The target is a 2-iminobutanoate/2-iminopropanoate deaminase-like protein from Astigmata.

Target sequence: MSIIFLRNFIQKSSNFYPFRRNFQILINEKMSPRRILSTPLAPMPIGPYSQAVQVGNQIYLSGQLGMNVRTGELLTESIQAEARQAFNNMKAVVESGGARMSDIVKLTIFIRDFNDFPAINDVMKEFFQSPFPARSTIGVQSLPKNARIELECIAVIE

Starting nanobody, numbered sequentially rather than by an antibody scheme: QLQLVESGGGLVQPGGSLRLSCEASGFISRILYTGWYRQAPGKQRELVAFINDFGSTYYADSVKGRFTISRDNAKNTVYLQMNSLRPEDTAIYYCAAAEEIGGYNEYYWGKGTPVTVSS

Predicted complex (target, then binder):
Amino acid sequence: MSIIFLRNFIQKSSNFYPFRRNFQILINEKMSPRRILSTPLAPMPIGPYSQAVQVGNQIYLSGQLGMNVRTGELLTESIQAEARQAFNNMKAVVESGGARMSDIVKLTIFIRDFNDFPAINDVMKEFFQSPFPARSTIGVQSLPKNARIELECIAVIE
Amino acid sequence: QLQLVESGGGLVQPGGSLRLSCEASGFISRILYTGWYRQAPGKQRELVAFINDFGSTYYADSVKGRFTISRDNAKNTVYLQMNSLRPEDTAIYYCAAAEEIGGYNEYYWGKGTPVTVSS
């Protein structure tokens, strides 16, 4: 196969070469690097984790406790106050990625006591309206800082 | 390692203006946000404003409409334009930043620049 034939084949198959080059270019251009999200409006990480990681149009949040942002202490006066603070912390992190609370597609709620479930549902309604995100609520033996509730979520920006 | 140096503080009469600067230097990887905090004598440190790597901004309610945060990426500098200053704005103003290094967030503080608003 002569060098001239190879050159002409490459030029005549420009759909193939632009497709392969464009495929490689499109892969590089559309392969979004992981983006670490951080906001001072939510508690700072105290360990080897990020507040959230964004990949393309998807945002994955670390668990949020009902901690006061400034002091780092839990609001323990009531389950409602603790839950509301956890939802506010989650909201701040979601918004730091350019998303809204309505962009949350999956919410996972960890609780120590299912007797708190009705109160937590009432607080959740302060932050969400129909259509609600997919949700799991899981009872656990313990949570960090002896918290009563921990929230995590996945948001998708359309 | 990231270093933050504030400047532009001083004494100003009520209704006056100041512009604070926060210059980042050293080895800089990726700054996630830069913000201004202030601490008055006997008070807790409070967040005043920040700008993130998207360019989105936040202002505390007490300063909305009077303060403007901006960034000059060519100079690695964040500014806080403070207009219509009041005696209650008197504080030491601290620059703070979050930087992402190798998958970890590192947090840095400047040494602060004093601002006094008095007759």

All structures and all effects of substitutions are computed predictions, not measurements.

## Trial 1: R30M

The R30M substitution seems to hurt predicted binding. In the starting design, Arg30 of the binder's CDR1 lies near target Arg35, so a neutral methionine might be expected to relieve charge repulsion. However, the variant cannot be placed reliably on the target, leaving the loss unexplained. The starting design remains the parent sequence.

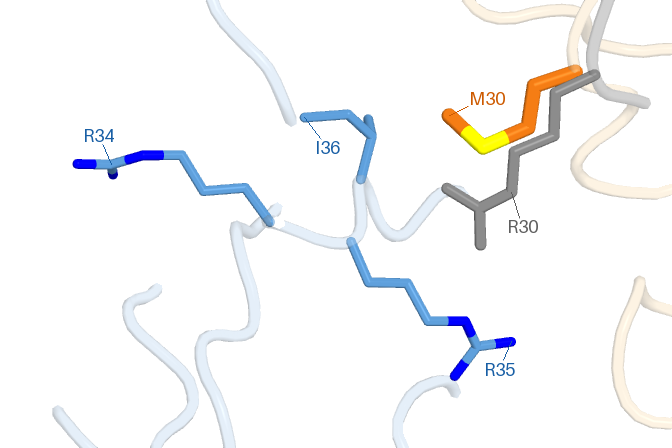
R30M, overlaid on the parent's pose near target Arg34, Arg35 and Ile36, with the old side chain gray, the new one orange and target residues blue. Dashes in these pictures mark polar contacts in a single prediction; only those that persist from model to model count as bonds in the text.

## Trial 2: Y33W, D53N, Y107H

Together, Y33W, D53N and Y107H are expected to strengthen the complex. In CDR1, Tyr33 rests against target Ser38, Thr39 and Pro40; the larger tryptophan trades Thr39 for Met44 and adds a hydrogen bond to Ser38. In CDR2, Asn53 gives up the aspartate's salt bridge to target Arg35, while in CDR3, His107 meets target Met44 as the tyrosine did. The new hydrogen bond plausibly contributes, although this trial cannot separate the three effects. The variant becomes the parent sequence.

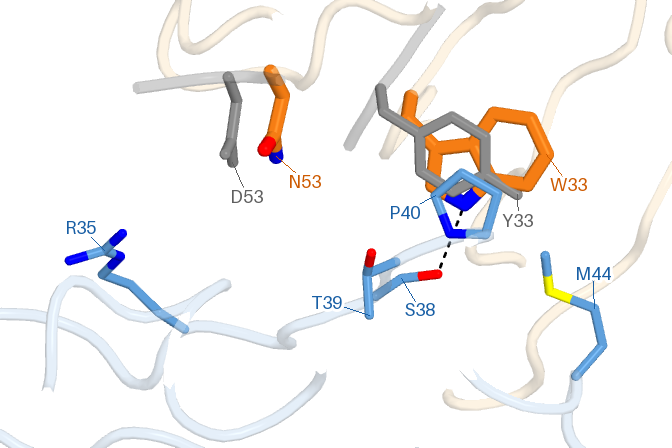
Y33W and D53N with target Arg35, Ser38, Thr39, Pro40 and Met44.

## Trial 3: L32M, Y58R, A98V

With L32M, Y58R and A98V, the binder is predicted to grip the target far worse. In the parent, Leu32 (CDR1) contacts target Ile36 and Ser38, Tyr58 (CDR2) lies against target Leu41, and Ala98 (CDR3) grazes target Ser38. The variant has no dependable modelled orientation. A charged arginine may suit the nonpolar Leu41 poorly, but any of the substitutions could be responsible. None is kept.

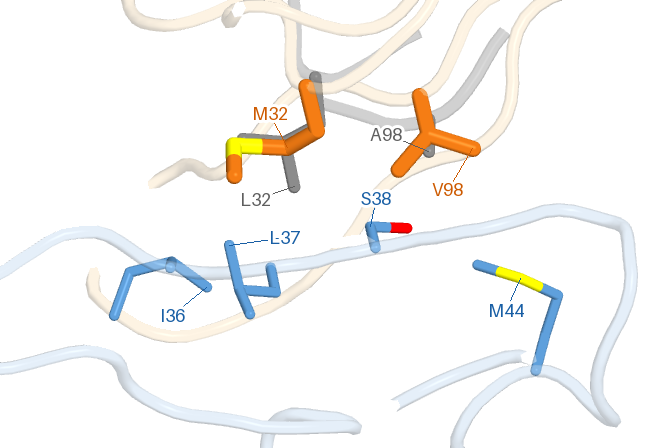
L32M and A98V with target Ile36, Leu37, Ser38 and Met44.

## Trial 4: H107K

The computed outcome of H107K is a more stable complex. Lysine, like histidine, lies against target Met44, presumably through the hydrocarbon part of its side chain. Elsewhere, binder Trp33 exchanges target Met44 for Thr39, and binder Leu32 loses target Ile36. These small shifts do not clearly explain the gain. Lys107 is carried forward.

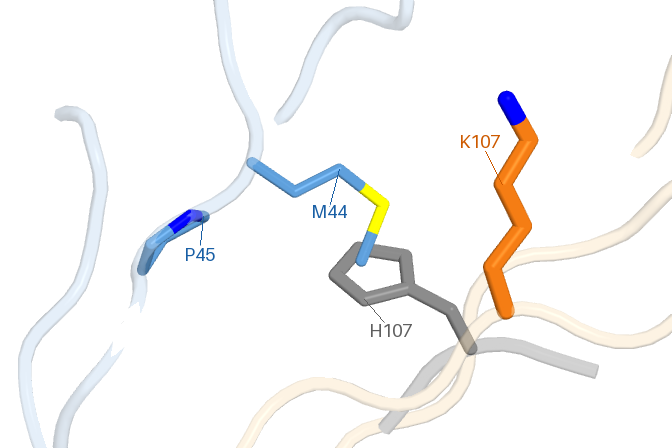
H107K with target Met44 and Pro45.

## Trial 5: W33D, F50Y, N105L

Judged against the parent sequence, the variant with W33D, F50Y and N105L has a far looser predicted hold. In the parent, Trp33 covers target Ser38 to Pro40, Phe50 (CDR2) meets target Pro40 and Leu41, and Asn105 (CDR3) meets target Met44 and Pro45. The variant's placement is too uncertain to assign contacts. Exchanging a broad indole for a small carboxylate is a likely cost, though it is not tested alone. The parent sequence stands.

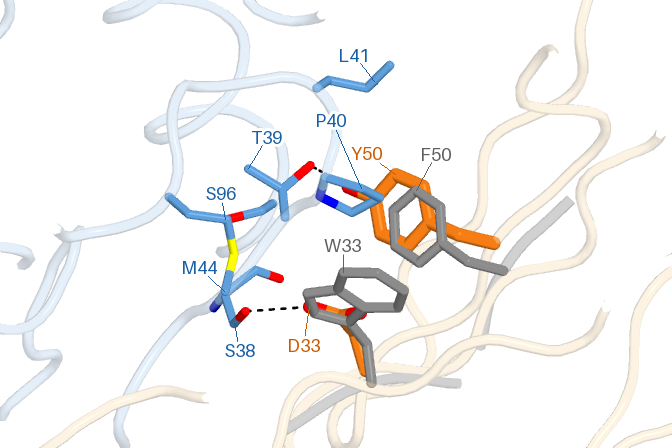
F50Y and W33D with target Ser38 to Leu41, Met44 and Ser96.

## Trial 6: N53D, N105Q

The N53D and N105Q pair seems to help modelled binding. Binder Gln105 keeps the asparagine's contact with target Pro45, leaves Met44 and hydrogen-bonds to Ser38, perhaps owing to its extra methylene. Binder Asn53 only skims target Ile36, and the restored aspartate has no consistent partner. Framework Gln44 also settles against target Arg70, while binder Lys107 largely leaves Met44. The contacts suggest a role for Gln105 without isolating it. Both substitutions enter the parent sequence.

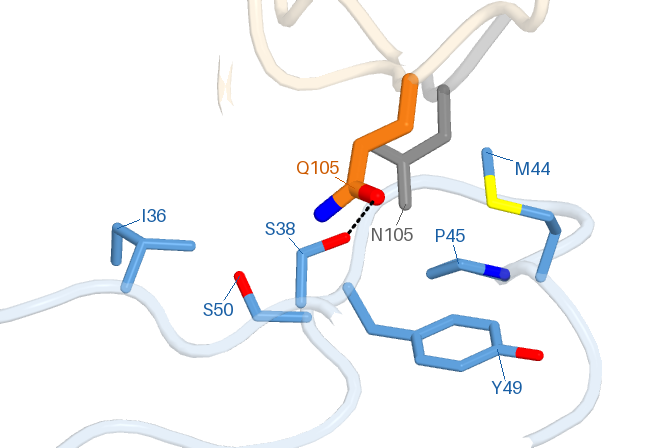
N105Q with target Ile36, Ser38, Met44, Pro45, Tyr49 and Ser50.

## Trial 7: F50V, F54N

F50V and F54N, both in CDR2, are expected to weaken the complex. The smaller Val50 still reaches target Pro40 but loses Leu41. Asn54 replaces the phenylalanine's contact with target Arg35 by a hydrogen bond to the backbone of target Ser96. Arg35 now forms a salt bridge with binder Asp53 but also lies near the like-charged binder Arg30. The added polar bonds apparently fail to offset the lost aromatic surface, and neither substitution is kept.

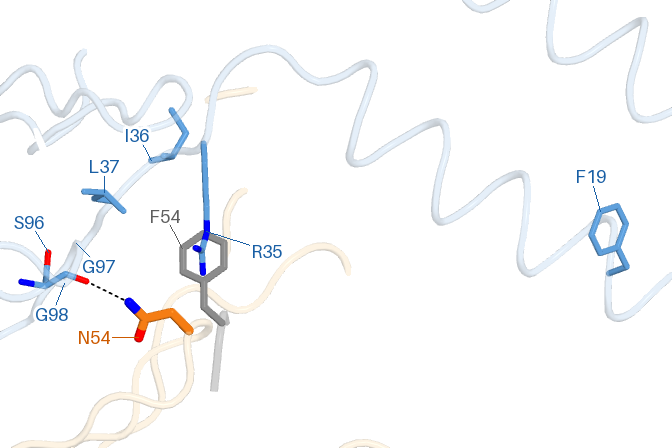
F54N with target residues including Arg35, Leu37, Ser96 and Gly97.

## Trial 8: A98F, E106G

With A98F and E106G in CDR3, the modelled grip is far worse. Phe98 adds target Ser38 to the alanine's Met44 contact, while Gly106 loses the glutamate's marginal touch on Met44. Binder Leu32 and Gln105 gain contacts, but binder Arg30, Leu47 and Tyr104 part from target Ile36, Leu41 and Gly47, respectively. The ring may crowd the interface, or glycine may loosen the loop. The parent sequence is unchanged.

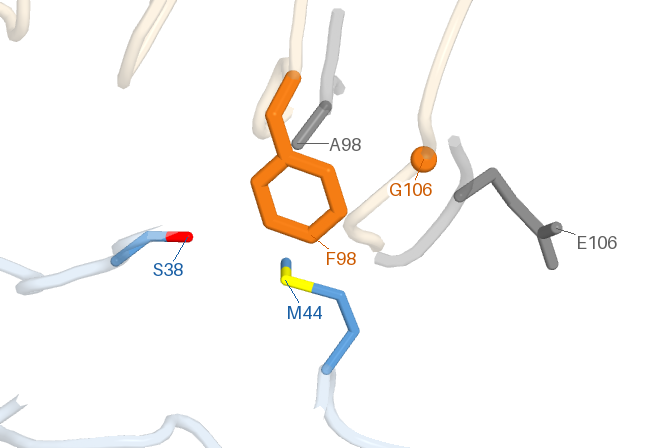
A98F and E106G with target Ser38 and Met44.

## Trial 9: Q105W

The predicted outcome of Q105W is a greatly destabilized complex. Tryptophan lies against target Met44, Tyr49 and Ser50 but forfeits the glutamine's hydrogen bond to Ser38 and its contact with Pro45. Neighbouring binder Tyr104 also loses target Gly47. This single substitution suggests that a slender polar side chain fits here better than a bulky ring. Gln105 stays.

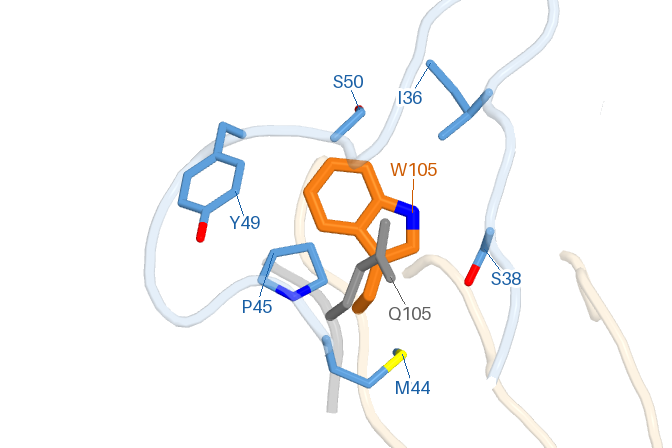
Q105W with target Ile36, Ser38, Met44, Pro45, Tyr49 and Ser50.

## Trial 10: R30W, F54L, Q105R

Relative to the parent sequence, R30W, F54L and Q105R give a much looser computed hold. In the parent, Arg30 contacts target Ile36, Phe54 contacts target Arg35, and Gln105 bonds to target Ser38. No trustworthy arrangement emerges for the variant, so its contacts offer no explanation, although trial 9 makes the loss of Gln105 a reasonable suspect. All three are dropped.

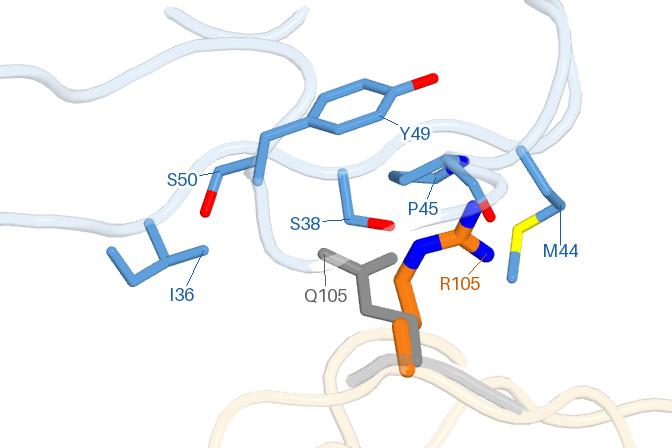
Q105R, overlaid on the parent's pose, with target residues including Ser38, Met44 and Pro45.

## Trial 11: F54G

The F54G substitution seems to do little to predicted binding. Removing the ring leaves only a glancing contact with target Arg35, which instead forms a hydrogen bond with binder Asn52 and a salt bridge with binder Asp53. Binder Leu32 also regains target Ile36. These interactions may compensate for the missing ring. Without a clear gain, the parent sequence keeps Phe54.

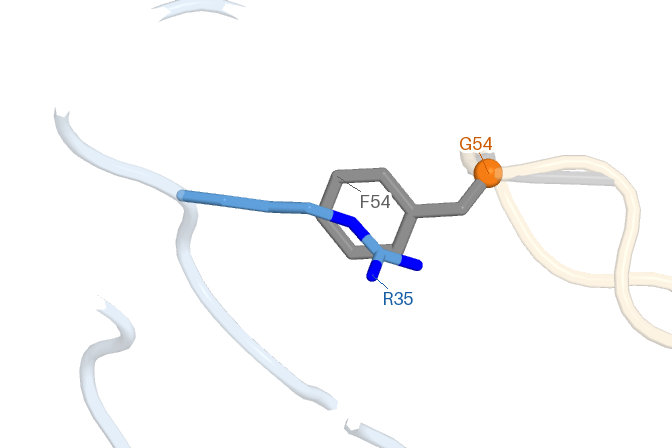
F54G beside target Arg35, with the parent overlaid on the variant's pose.

## Trial 12: W33Y, F54G

Combining W33Y with F54G is expected to weaken the complex. Binder Tyr33 still covers target Ser38, Thr39 and Pro40 but lacks the hydrogen bond to Ser38. Binder Gly54 again hardly reaches target Arg35, which pairs with binder Asp53, and binder Lys107 returns to target Met44. Because F54G alone is about neutral, the loss points to W33Y, probably through the missing hydrogen bond. The variant is set aside.

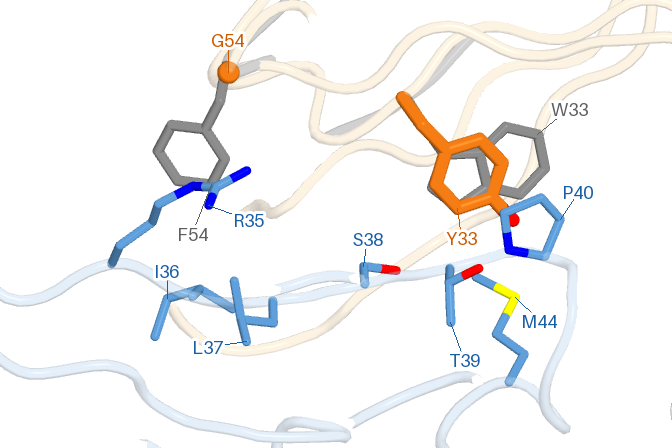
W33Y and F54G with target Arg35 to Pro40 and Met44.

## Trial 13: F54M

With F54M, the binder is predicted to grip about as well as before. Methionine lies along target Arg35 as phenylalanine does, while binder Arg30 loses target Ile36. Together with trial 11, this suggests that position 54 does not need an aromatic ring. The parent sequence is retained.

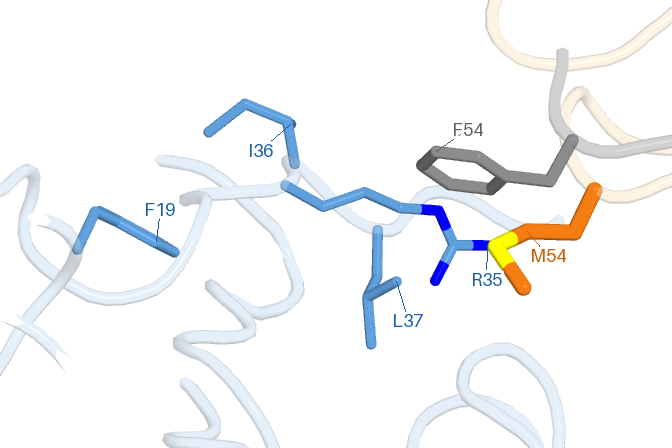
F54M with target Phe19, Arg35, Ile36 and Leu37.

## Trial 14: D53Y, G55W, Q105Y

The modelled outcome of D53Y, G55W and Q105Y is a less stable complex. Neither CDR2 position has a persistent partner in the parent; Tyr53 now hydrogen-bonds to the backbone of target Ile36, while Trp55 stays unengaged. Tyr105 keeps target Pro45 and adds Met44, but bonds to Ser50 instead of Ser38. Binder Arg30 and Gln44 lose packing with target Ile36 and Arg70, respectively. As in trial 9, losing the Ser38 bond may matter. None of the substitutions advances.

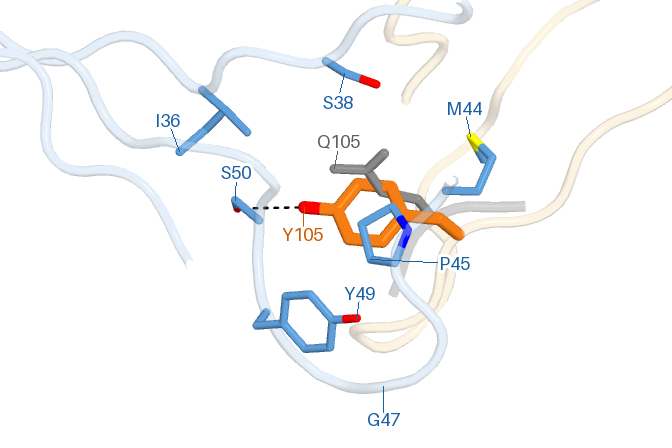
Q105Y with target residues including Ser38, Met44, Pro45 and Ser50.

## Trial 15: F54G, K107F

Against the parent sequence, the variant with F54G and K107F has a looser predicted hold. Phe107 rests on target Met44, which the lysine only brushes, and Gly54 loses target Arg35. The binder shifts, bringing its Asp53 and Arg30 near Arg35, and its Glu100 replaces Arg30 on target Ile36. Framework packing with target Arg70 and Leu41 is lost. Since F54G alone is tolerated, Phe107 is the likelier cause, possibly through this shift. Neither is adopted.

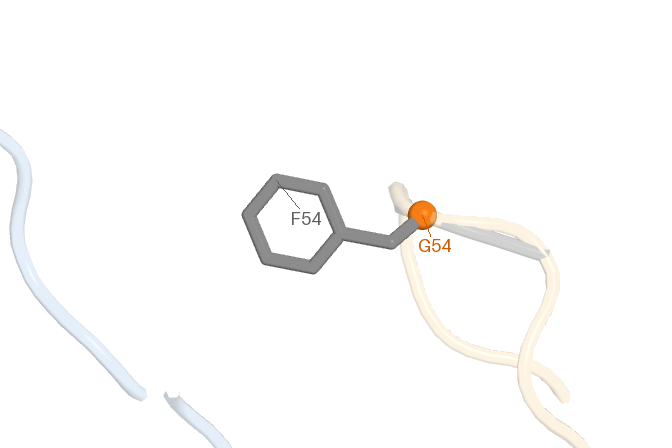
F54G, with the parent overlaid on the variant's pose and no target residue close enough to draw.

## Trial 16: W33Y, F50I

The W33Y and F50I pair seems to hurt predicted binding severely. Binder Tyr33 again lacks the bond to target Ser38, while binder Ile50 preserves the contacts with target Pro40 and Leu41. Framework Leu47 loses Pro40 and Gln44 loses packing with target Arg70, although binder Asn52 bonds to the target's Ser96 backbone and binder Lys107 regains target Met44. The drop exceeds that in trial 12, suggesting that branched isoleucine replaces the flat ring poorly. The parent sequence stands.

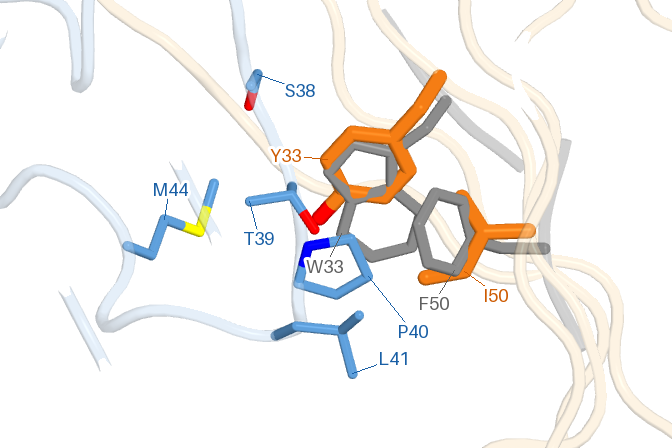
W33Y and F50I with target Ser38 to Leu41 and Met44.

## What the predictions favor

The best design of the series comes from trial 6. It differs from the start by Y33W, N105Q and Y107K, has a confidently modelled interface and is predicted to bind far better.

Final sequence: QLQLVESGGGLVQPGGSLRLSCEASGFISRILWTGWYRQAPGKQRELVAFINDFGSTYYADSVKGRFTISRDNAKNTVYLQMNSLRPEDTAIYYCAAAEEIGGYQEKYWGKGTPVTVSS

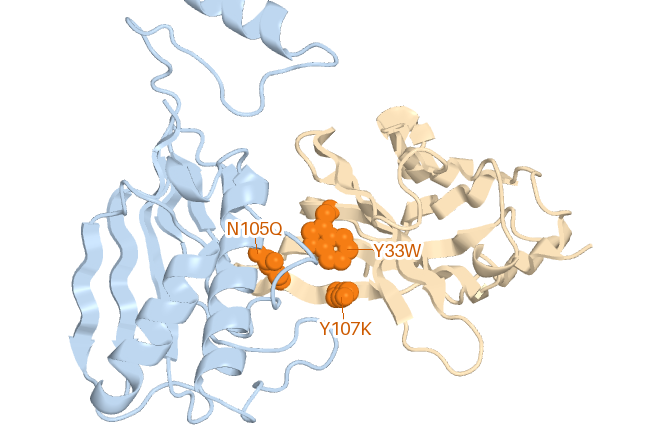
The final complex, with the target pale blue, the binder pale orange and side chains that differ from the start as orange spheres.

The predictions favor a binder that covers the target's loop residues from Ser38 to Pro48 with nonpolar surface while hydrogen-bonding to Ser38. Tryptophan at binder position 33 and glutamine at 105 supply that bonding. Binder Leu47, Phe50 and Tyr58 cover the hydrophobic patch of target Pro40 and Leu41, and binder Ala98 meets target Met44, though support for these residues comes only from contacts or combined substitutions. Binder Tyr104 and Gln44, never varied, extend the interface to target Pro48 and Arg70. Lysine is preferred at 107 over histidine and probably phenylalanine, whereas position 54 accepts phenylalanine, methionine or glycine.

The predictions disfavor replacing Trp33 or putting a bulky ring at 105 and, less certainly, removing the ring at 50 or enlarging Ala98. A salt bridge to target Arg35 appears optional, and extra contacts elsewhere do not rescue variants that lose a hydrogen bond to target Ser38.